Biochemist: The target is ThsB, a Thoeris TIR-like domain-containing protein from Methanobacteriaceae, and the binder is a nanobody. Residues are numbered sequentially along each chain as shown.

Target sequence: MLDLFPEENKTWKLFVSYPVDSQDYNTFMERLSTATEAFKWVDITDTGDNFSEKIADCDALIVLSGLWDSNKDKISEHINYAQTFDKAIIIIRPYGAEEIPLDLQEVATKVVGWNTACIVDAILIAINGEDYEFLM

Starting nanobody: QVQLQESGGGLVQAGGSLRLSCVASGRISSSSAMVWFRQAPGKERKFVAAIRGGLIAYAESVKGRFTISRDNAKNTVHLQMNSLKPEDTAVYYCHSTHRLGNEKYWGKGTQVTVSS

The predicted pose of the binder on its target:
Amino acid sequence: MLDLFPEENKTWKLFVSYPVDSQDYNTFMERLSTATEAFKWVDITDTGDNFSEKIADCDALIVLSGLWDSNKDKISEHINYAQTFDKAIIIIRPYGAEEIPLDLQEVATKVVGWNTACIVDAILIAINGEDYEFLM
Amino acid sequence: QVQLQESGGGLVQAGGSLRLSCVASGRISSSSAMVWFRQAPGKERKFVAAIRGGLIAYAESVKGRFTISRDNAKNTVHLQMNSLKPEDTAVYYCHSTHRLGNEKYWGKGTQVTVSS
Repeated sequence: MLDLFPEENKTWKLFVSYPVDSQDYNTFMERLSTATEAFKWVDITDTGDNFSEKIADCDALIVLSGLWDSNKDKISEHINYAQTFDKAIIIIRPYGAEEIPLDLQEVATKVVGWNTACIVDAILIAINGEDYEFLM
Repeated sequence: QVQLQESGGGLVQAGGSLRLSCVASGRISSSSAMVWFRQAPGKERKFVAAIRGGLIAYAESVKGRFTISRDNAKNTVHLQMNSLKPEDTAVYYCHSTHRLGNEKYWGKGTQVTVSS
């Protein structure tokens, strides 16, 4: 008999703002790859001219705030699209830092440090709302 | 429930102009994103233009030619399309979304055909 109970886990589409060849991008991806099997995700980041289509399609925009000082124009452009589409915006603090630039604080849905479980929680809460945090 | 109704499509020669309208029947959050998408025959649906509050975004292929605007008093969003090209031929859909309100509405679409 055919098994009729398919997997129902959602795969979340993540767009990482301006992931130039950087230590922060590689660290972020490594951290997510060690997350629980209950968190499924796909990186839909596009560094070309098609980025607006990908941001329109994403569930969340990830901003690595350590990249901000050298990439403000491009990261701001991605943030503007995410805000216009009403996307969740998760800001990752620089490693070891307690604060992020004020410009990023003003646009953040959630701000989080480099702890993998906290990153996953911040992404899910930012996408699904504060009621999801209560269920965690 | 909210219904979205597009209008203003039609046949136009290349270089011409059209103005699309999308009217919402019912309550839509003032912080919602209002988005135009288009779908050509046999192709994927693609983003065209979005407006949310004072924020506006355009697909690269329409920048400088298309203008999105929103009239909250009339519960309407417009897409002014100038310098039309045959590749703009598609069904144009109006879409409304509000993430935290869990609102997502689609219109039925309006055909735009640009002849060379």

Every structure and binding effect discussed here is computed from predicted models, and none has been measured. The first step swaps A33L in CDR1 of the binder. How does it fare?

Structural biologist: A33L is strongly disfavored by the calculation, so the starting design remains the running best. A33 is a small residue resting against the target's F85. With leucine there, the model no longer settles on a dependable placement of the nanobody, so there are no new contacts to read. A likely reason is size: leucine is bulkier than alanine and may not fit in the space beside F85.

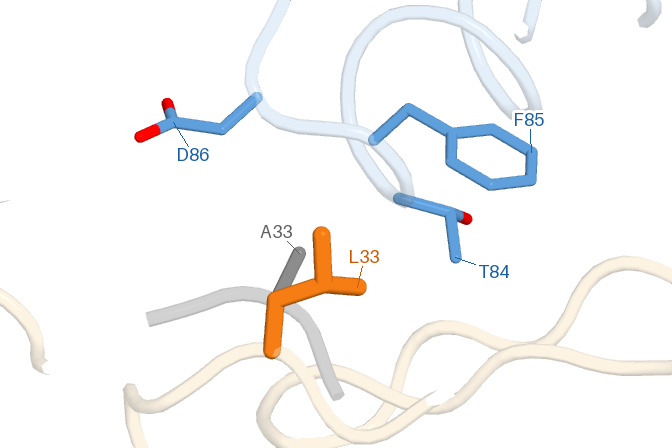
Close-up of A33L, with the old side chain in gray, the new one in orange, and target residues T84, F85 and D86 in blue. Each close-up shows one of several predicted models, with close polar atoms joined by dashes; the description keeps to bonds found in a majority of the models.

Biochemist: The next step moves to CDR3, with R99N. What was the arginine doing, and what does asparagine do?

Structural biologist: This swap is computed to be very unfavorable, and it is not kept. R99 is busy in the running best: its side chain hydrogen-bonds to the backbone of the target's D86 and A126 and lies against K87 and A88, while its own backbone makes another hydrogen bond to D86. Asparagine leaves no reliable docked arrangement. It is shorter and uncharged, so it probably cannot replace what the long, positive arginine does here.

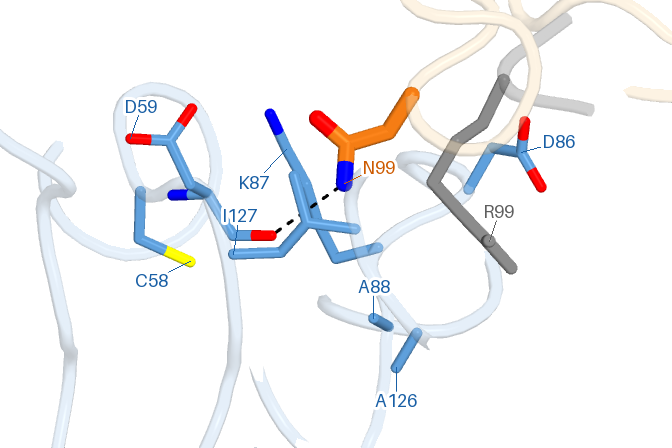
Close-up of R99N, with target residues C58, D59, D86, K87, A88, A126 and I127.

Biochemist: Now two swaps together, V35I in CDR1 and L100F in CDR3.

Structural biologist: The pair is computed to be neutral, so the running best stays as it was. V35 sits against the target's F85, and isoleucine keeps only a marginal contact there. L100 merely grazes G129, whereas F100 lies against both N128 and G129. Perhaps the larger aromatic ring's gain offsets the loss at position 35, but the two swaps were not separated, so that remains a guess.

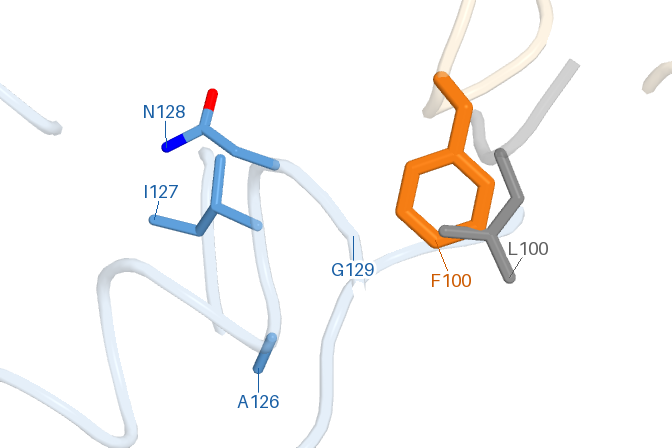
Close-up of L100F, with target residues A126, I127, N128 and G129.

Biochemist: The next step is I56G in CDR2. I56 has only slight contact with the target's N80 and T84.

Structural biologist: Even so, the calculation disfavors I56G heavily, and the swap is dropped. The model finds no trustworthy position for the glycine variant. Such light contacts don't account for so large an effect. Glycine removes the whole side chain and makes the backbone more flexible, so the loop itself may suffer, though the models don't show this directly.

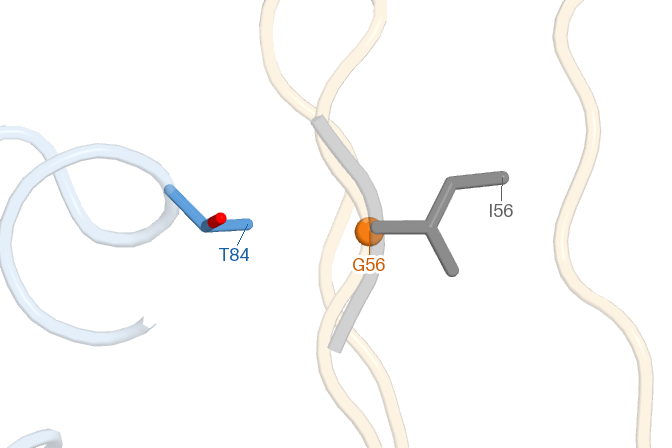
Close-up of I56G, with target residue T84.

Biochemist: Back to CDR3 for H98N. H98 lies next to R99 and just reaches the target's D86.

Structural biologist: H98N is computed to be highly unfavorable, and the running best is unchanged. The asparagine variant has no dependable docked arrangement. Losing a faint contact with D86 is not enough to explain that, so the cause stays open.

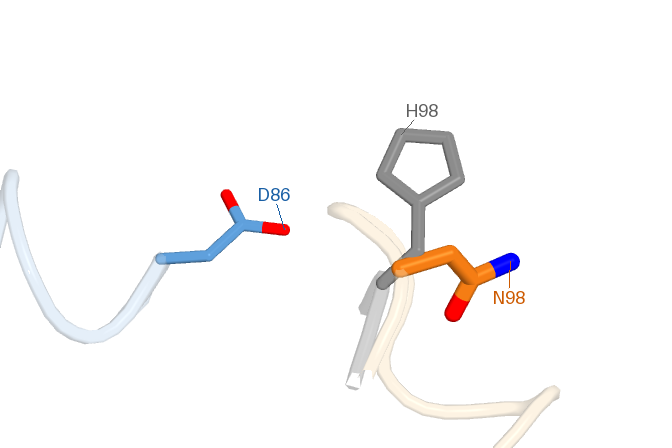
Close-up of H98N, with the variant laid onto the earlier design's pose and target residue D86 shown.

Biochemist: CDR2 again, with R52Y and I56T made together.

Structural biologist: Together they are strongly disfavored by the calculation, and neither is carried forward. R52 forms a salt bridge with the target's D86, its side chain hydrogen-bonds to the backbone of Q83, and it also touches T84. I56 adds its slight contacts with N80 and T84. The double variant has no reliable placement. Tyrosine has no positive charge to pair with D86, which may be part of the problem, but the step cannot divide the blame between the two swaps.

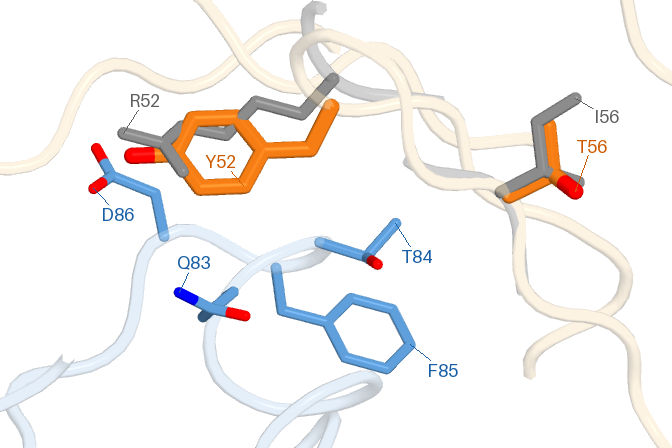
Close-up of R52Y and I56T, with the variant laid onto the earlier design's pose and target residues Q83, T84, F85 and D86 shown.

Biochemist: Position 33 returns, this time as A33S.

Structural biologist: A33S is favored by the calculation and becomes the running best. S33 still rests against the target's F85, and its side chain now hydrogen-bonds to the backbone of T84. Elsewhere, R99 gains contact with I127, while V35 loses its contact with F85. The plausible reason is that serine stays small, as alanine was, but brings a polar group that the target's backbone can use.

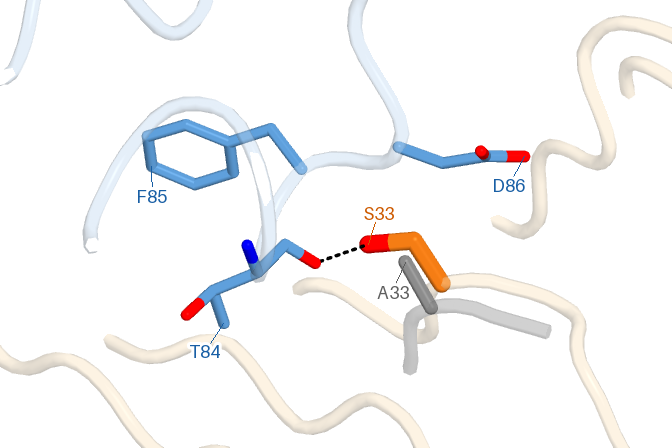
Close-up of A33S, with target residues T84, F85 and D86.

Biochemist: With S33 in place, H98N is tried again. Does the new background change the answer?

Structural biologist: Not the verdict: the swap is again computed to be very unfavorable, and H98 stays. This time the variant can be docked, and N98 grazes D86 much as the histidine did. The visible change is next door. The side chain of R99 loses its hydrogen bond to the backbone of D86 and its contact with K87, though it now lies against D86. The penalty may therefore come through R99 rather than from residue 98's own contact.

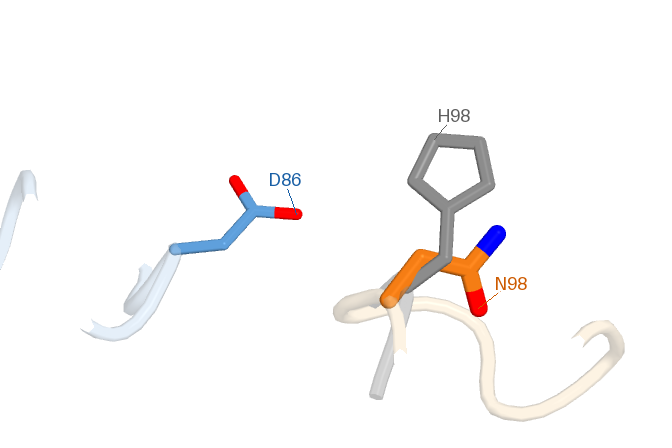
Close-up of H98N in the S33 background, with target residue D86.

Biochemist: The next step changes both neighbors, H98R and R99K.

Structural biologist: The calculation comes down heavily against this pair, and the running best holds. There, R99 has a salt bridge with D86, side-chain hydrogen bonds to the backbone of D86 and A126, a backbone hydrogen bond to D86, and contacts with K87, A88 and I127. The double variant has no dependable arrangement. Lysine keeps the positive charge but has fewer groups for hydrogen bonding, so charge alone may not be enough at 99. H98R could equally be responsible.

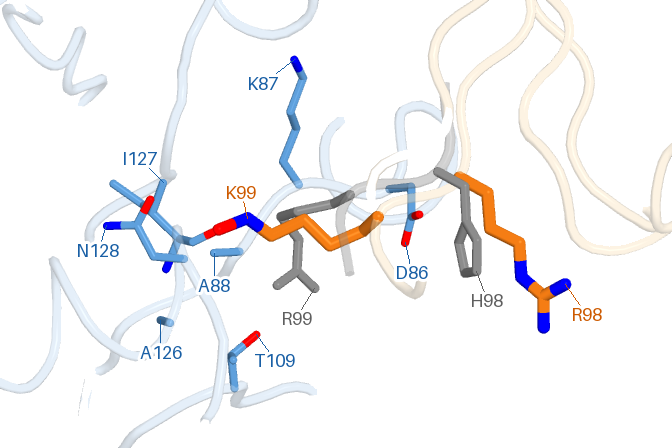
Close-up of H98R and R99K, with target residues D86, K87, A88, T109, A126, I127 and N128.

Biochemist: In CDR2, R52G and L55S come together. L55 lies against the target's Q83 and T84.

Structural biologist: This step is computed to be strongly unfavorable and is rejected. The nanobody shifts on the target, and neither G52 nor S55 keeps a lasting contact. The damage spreads: A57 loses T84, and the backbone of Y58 loses its hydrogen bond to Y81. Both new side chains are much smaller, which likely leaves this edge of CDR2 poorly anchored, with the two contributions unresolved.

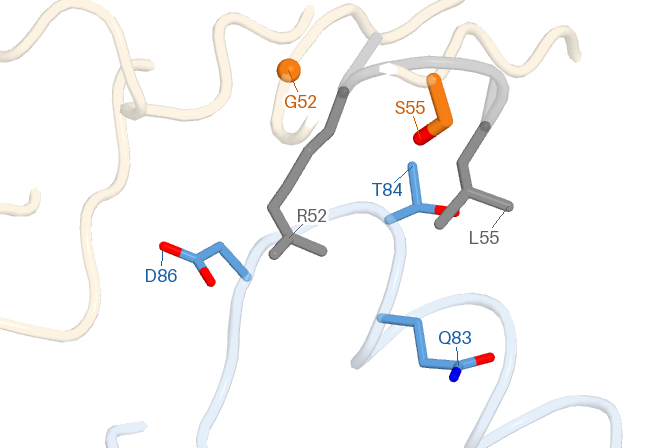
Close-up of R52G and L55S, with target residues Q83, T84 and D86.

Biochemist: Next is T97F in CDR3. T97 only skims the target's F85 and D86.

Structural biologist: T97F is favored by the calculation, and it joins S33 in the running best. F97 now lies firmly against D86. Contacts also appear away from the swap: V35 is back against F85, and F47, in the framework, reaches S52. The simplest reading is that the larger side chain covers target surface that threonine could not.

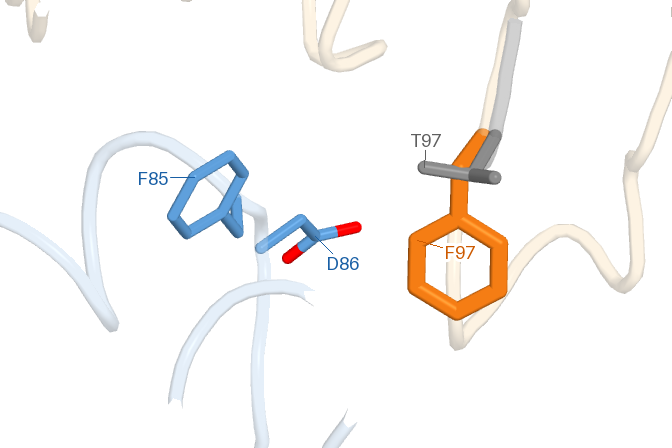
Close-up of T97F, with target residues F85 and D86.

Biochemist: Then F97G is paired with N102R, also in CDR3. N102 has a slight contact with the target's D3.

Structural biologist: The pair is disfavored by the calculation, plainly though not as severely as many earlier steps, so F97 and N102 remain. G97 has no lasting contact with the target. R102 gains one, against L4, but R99 loses its salt bridge with D86 and its contact with I127, keeping some contact with D86. Removing the bulk at 97 probably costs more than R102 returns, although the swaps were not tested apart.

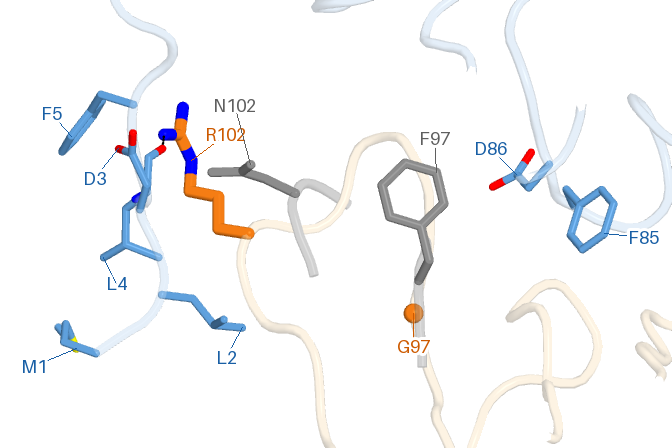
Close-up of F97G and N102R, with target residues M1, L2, D3, L4, F5, F85 and D86.

Biochemist: Two neighbors in CDR2 change next, A57V and Y58F. A57 touches the target's Y81 and T84, and the backbone of Y58 hydrogen-bonds to Y81.

Structural biologist: Together they are computed to be favorable, and both enter the running best. V57 keeps Y81 and T84 and adds N80. F58 keeps the hydrogen bond to Y81, as expected for a bond made by the backbone rather than the side chain. Valine's extra nonpolar surface may help, but the credit belongs to the pair.

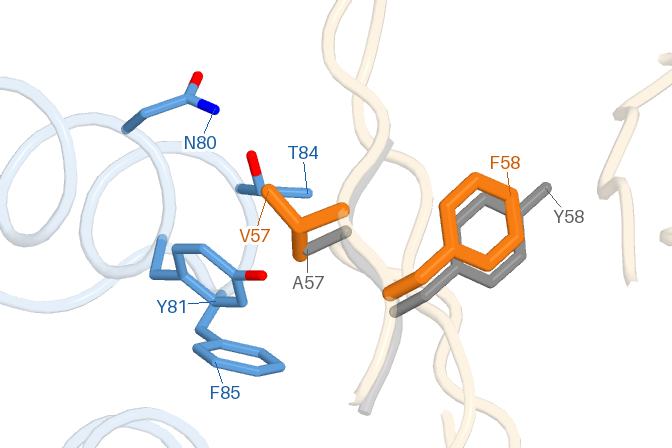
Close-up of A57V and Y58F, with target residues N80, Y81, T84 and F85.

Biochemist: I51F and R52N follow, again in CDR2. I51 just brushes the target's T84.

Structural biologist: This pair is very strongly disfavored by the calculation, and the running best is untouched. No trustworthy docked arrangement comes out. Asparagine cannot supply the positive charge that R52 offers D86, a likely contributor, but the bulkier F51 could also be at fault.

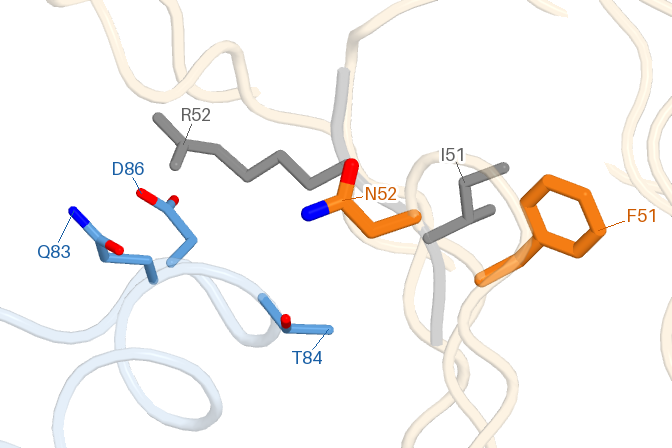
Close-up of I51F and R52N, with target residues Q83, T84 and D86.

Biochemist: The last step is V35K in CDR1, where V35 rests against the target's F85.

Structural biologist: V35K is computed to be highly unfavorable, and valine stays. The lysine variant has no reliable placement. A charged side chain is probably a poor substitute for a nonpolar one beside an aromatic ring.

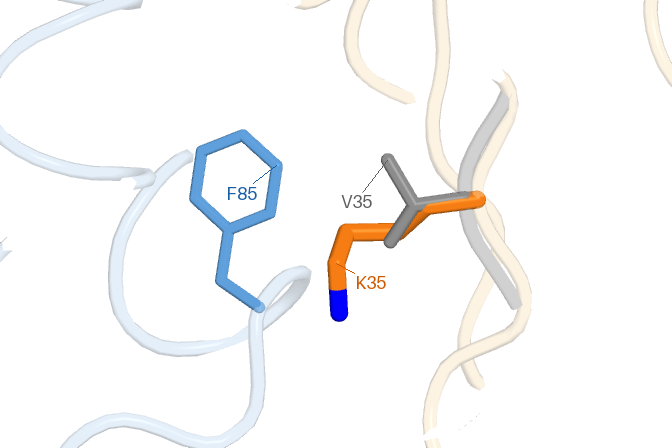
Close-up of V35K, with the variant laid onto the earlier design's pose and target residue F85 shown.

Biochemist: So which design finishes as the overall best?

Structural biologist: The one carrying A33S, T97F, A57V and Y58F. It is predicted to be far better than the starting design, with a confidently modelled interface.

Final nanobody: QVQLQESGGGLVQAGGSLRLSCVASGRISSSSSMVWFRQAPGKERKFVAAIRGGLIVFAESVKGRFTISRDNAKNTVHLQMNSLKPEDTAVYYCHSFHRLGNEKYWGKGTQVTVSS

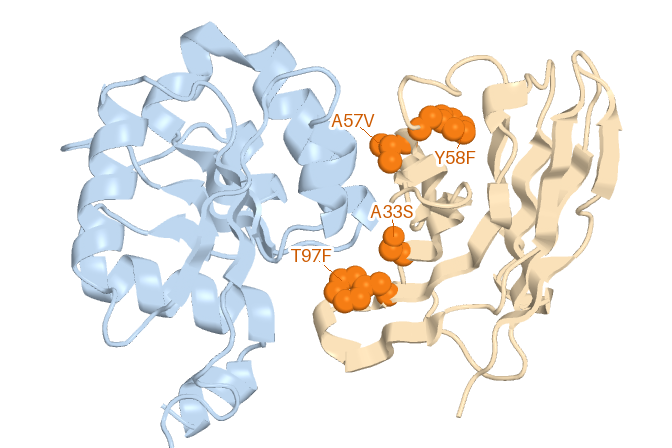
The whole final complex, with the target in pale blue, the binder in pale orange, and the side chains that differ from the start as orange spheres.

Biochemist: What, then, does this target want from a binder?

Structural biologist: The predictions favor a nanobody that surrounds the target's F85 and D86 and uses the exposed backbone nearby. At 33, they favor a small side chain, with serine better than alanine and leucine too much. At 35, a modest nonpolar residue suits F85 and lysine does not; isoleucine was neutral, but only alongside L100F.

Arginine is the choice at 52 and 99, where it combines charge with hydrogen bonding around D86. Asparagine alone at 99 is strongly disfavored. Lysine there, and every replacement at 52, failed only in company, so those lessons are less certain. H98 is best left alone: asparagine fails in two backgrounds, for reasons the contacts only partly show.

At 97, bulky phenylalanine is preferred to threonine, and glycine fared worse in a pair. In CDR2, V57 and F58 are favored together, and I56 should not become glycine. Keeping L55 also looks sensible, though serine was tried only with R52G. F47 and A50 touch the target as well, at E53 and F85 among others, but neither was varied, so their best side chains remain an open question.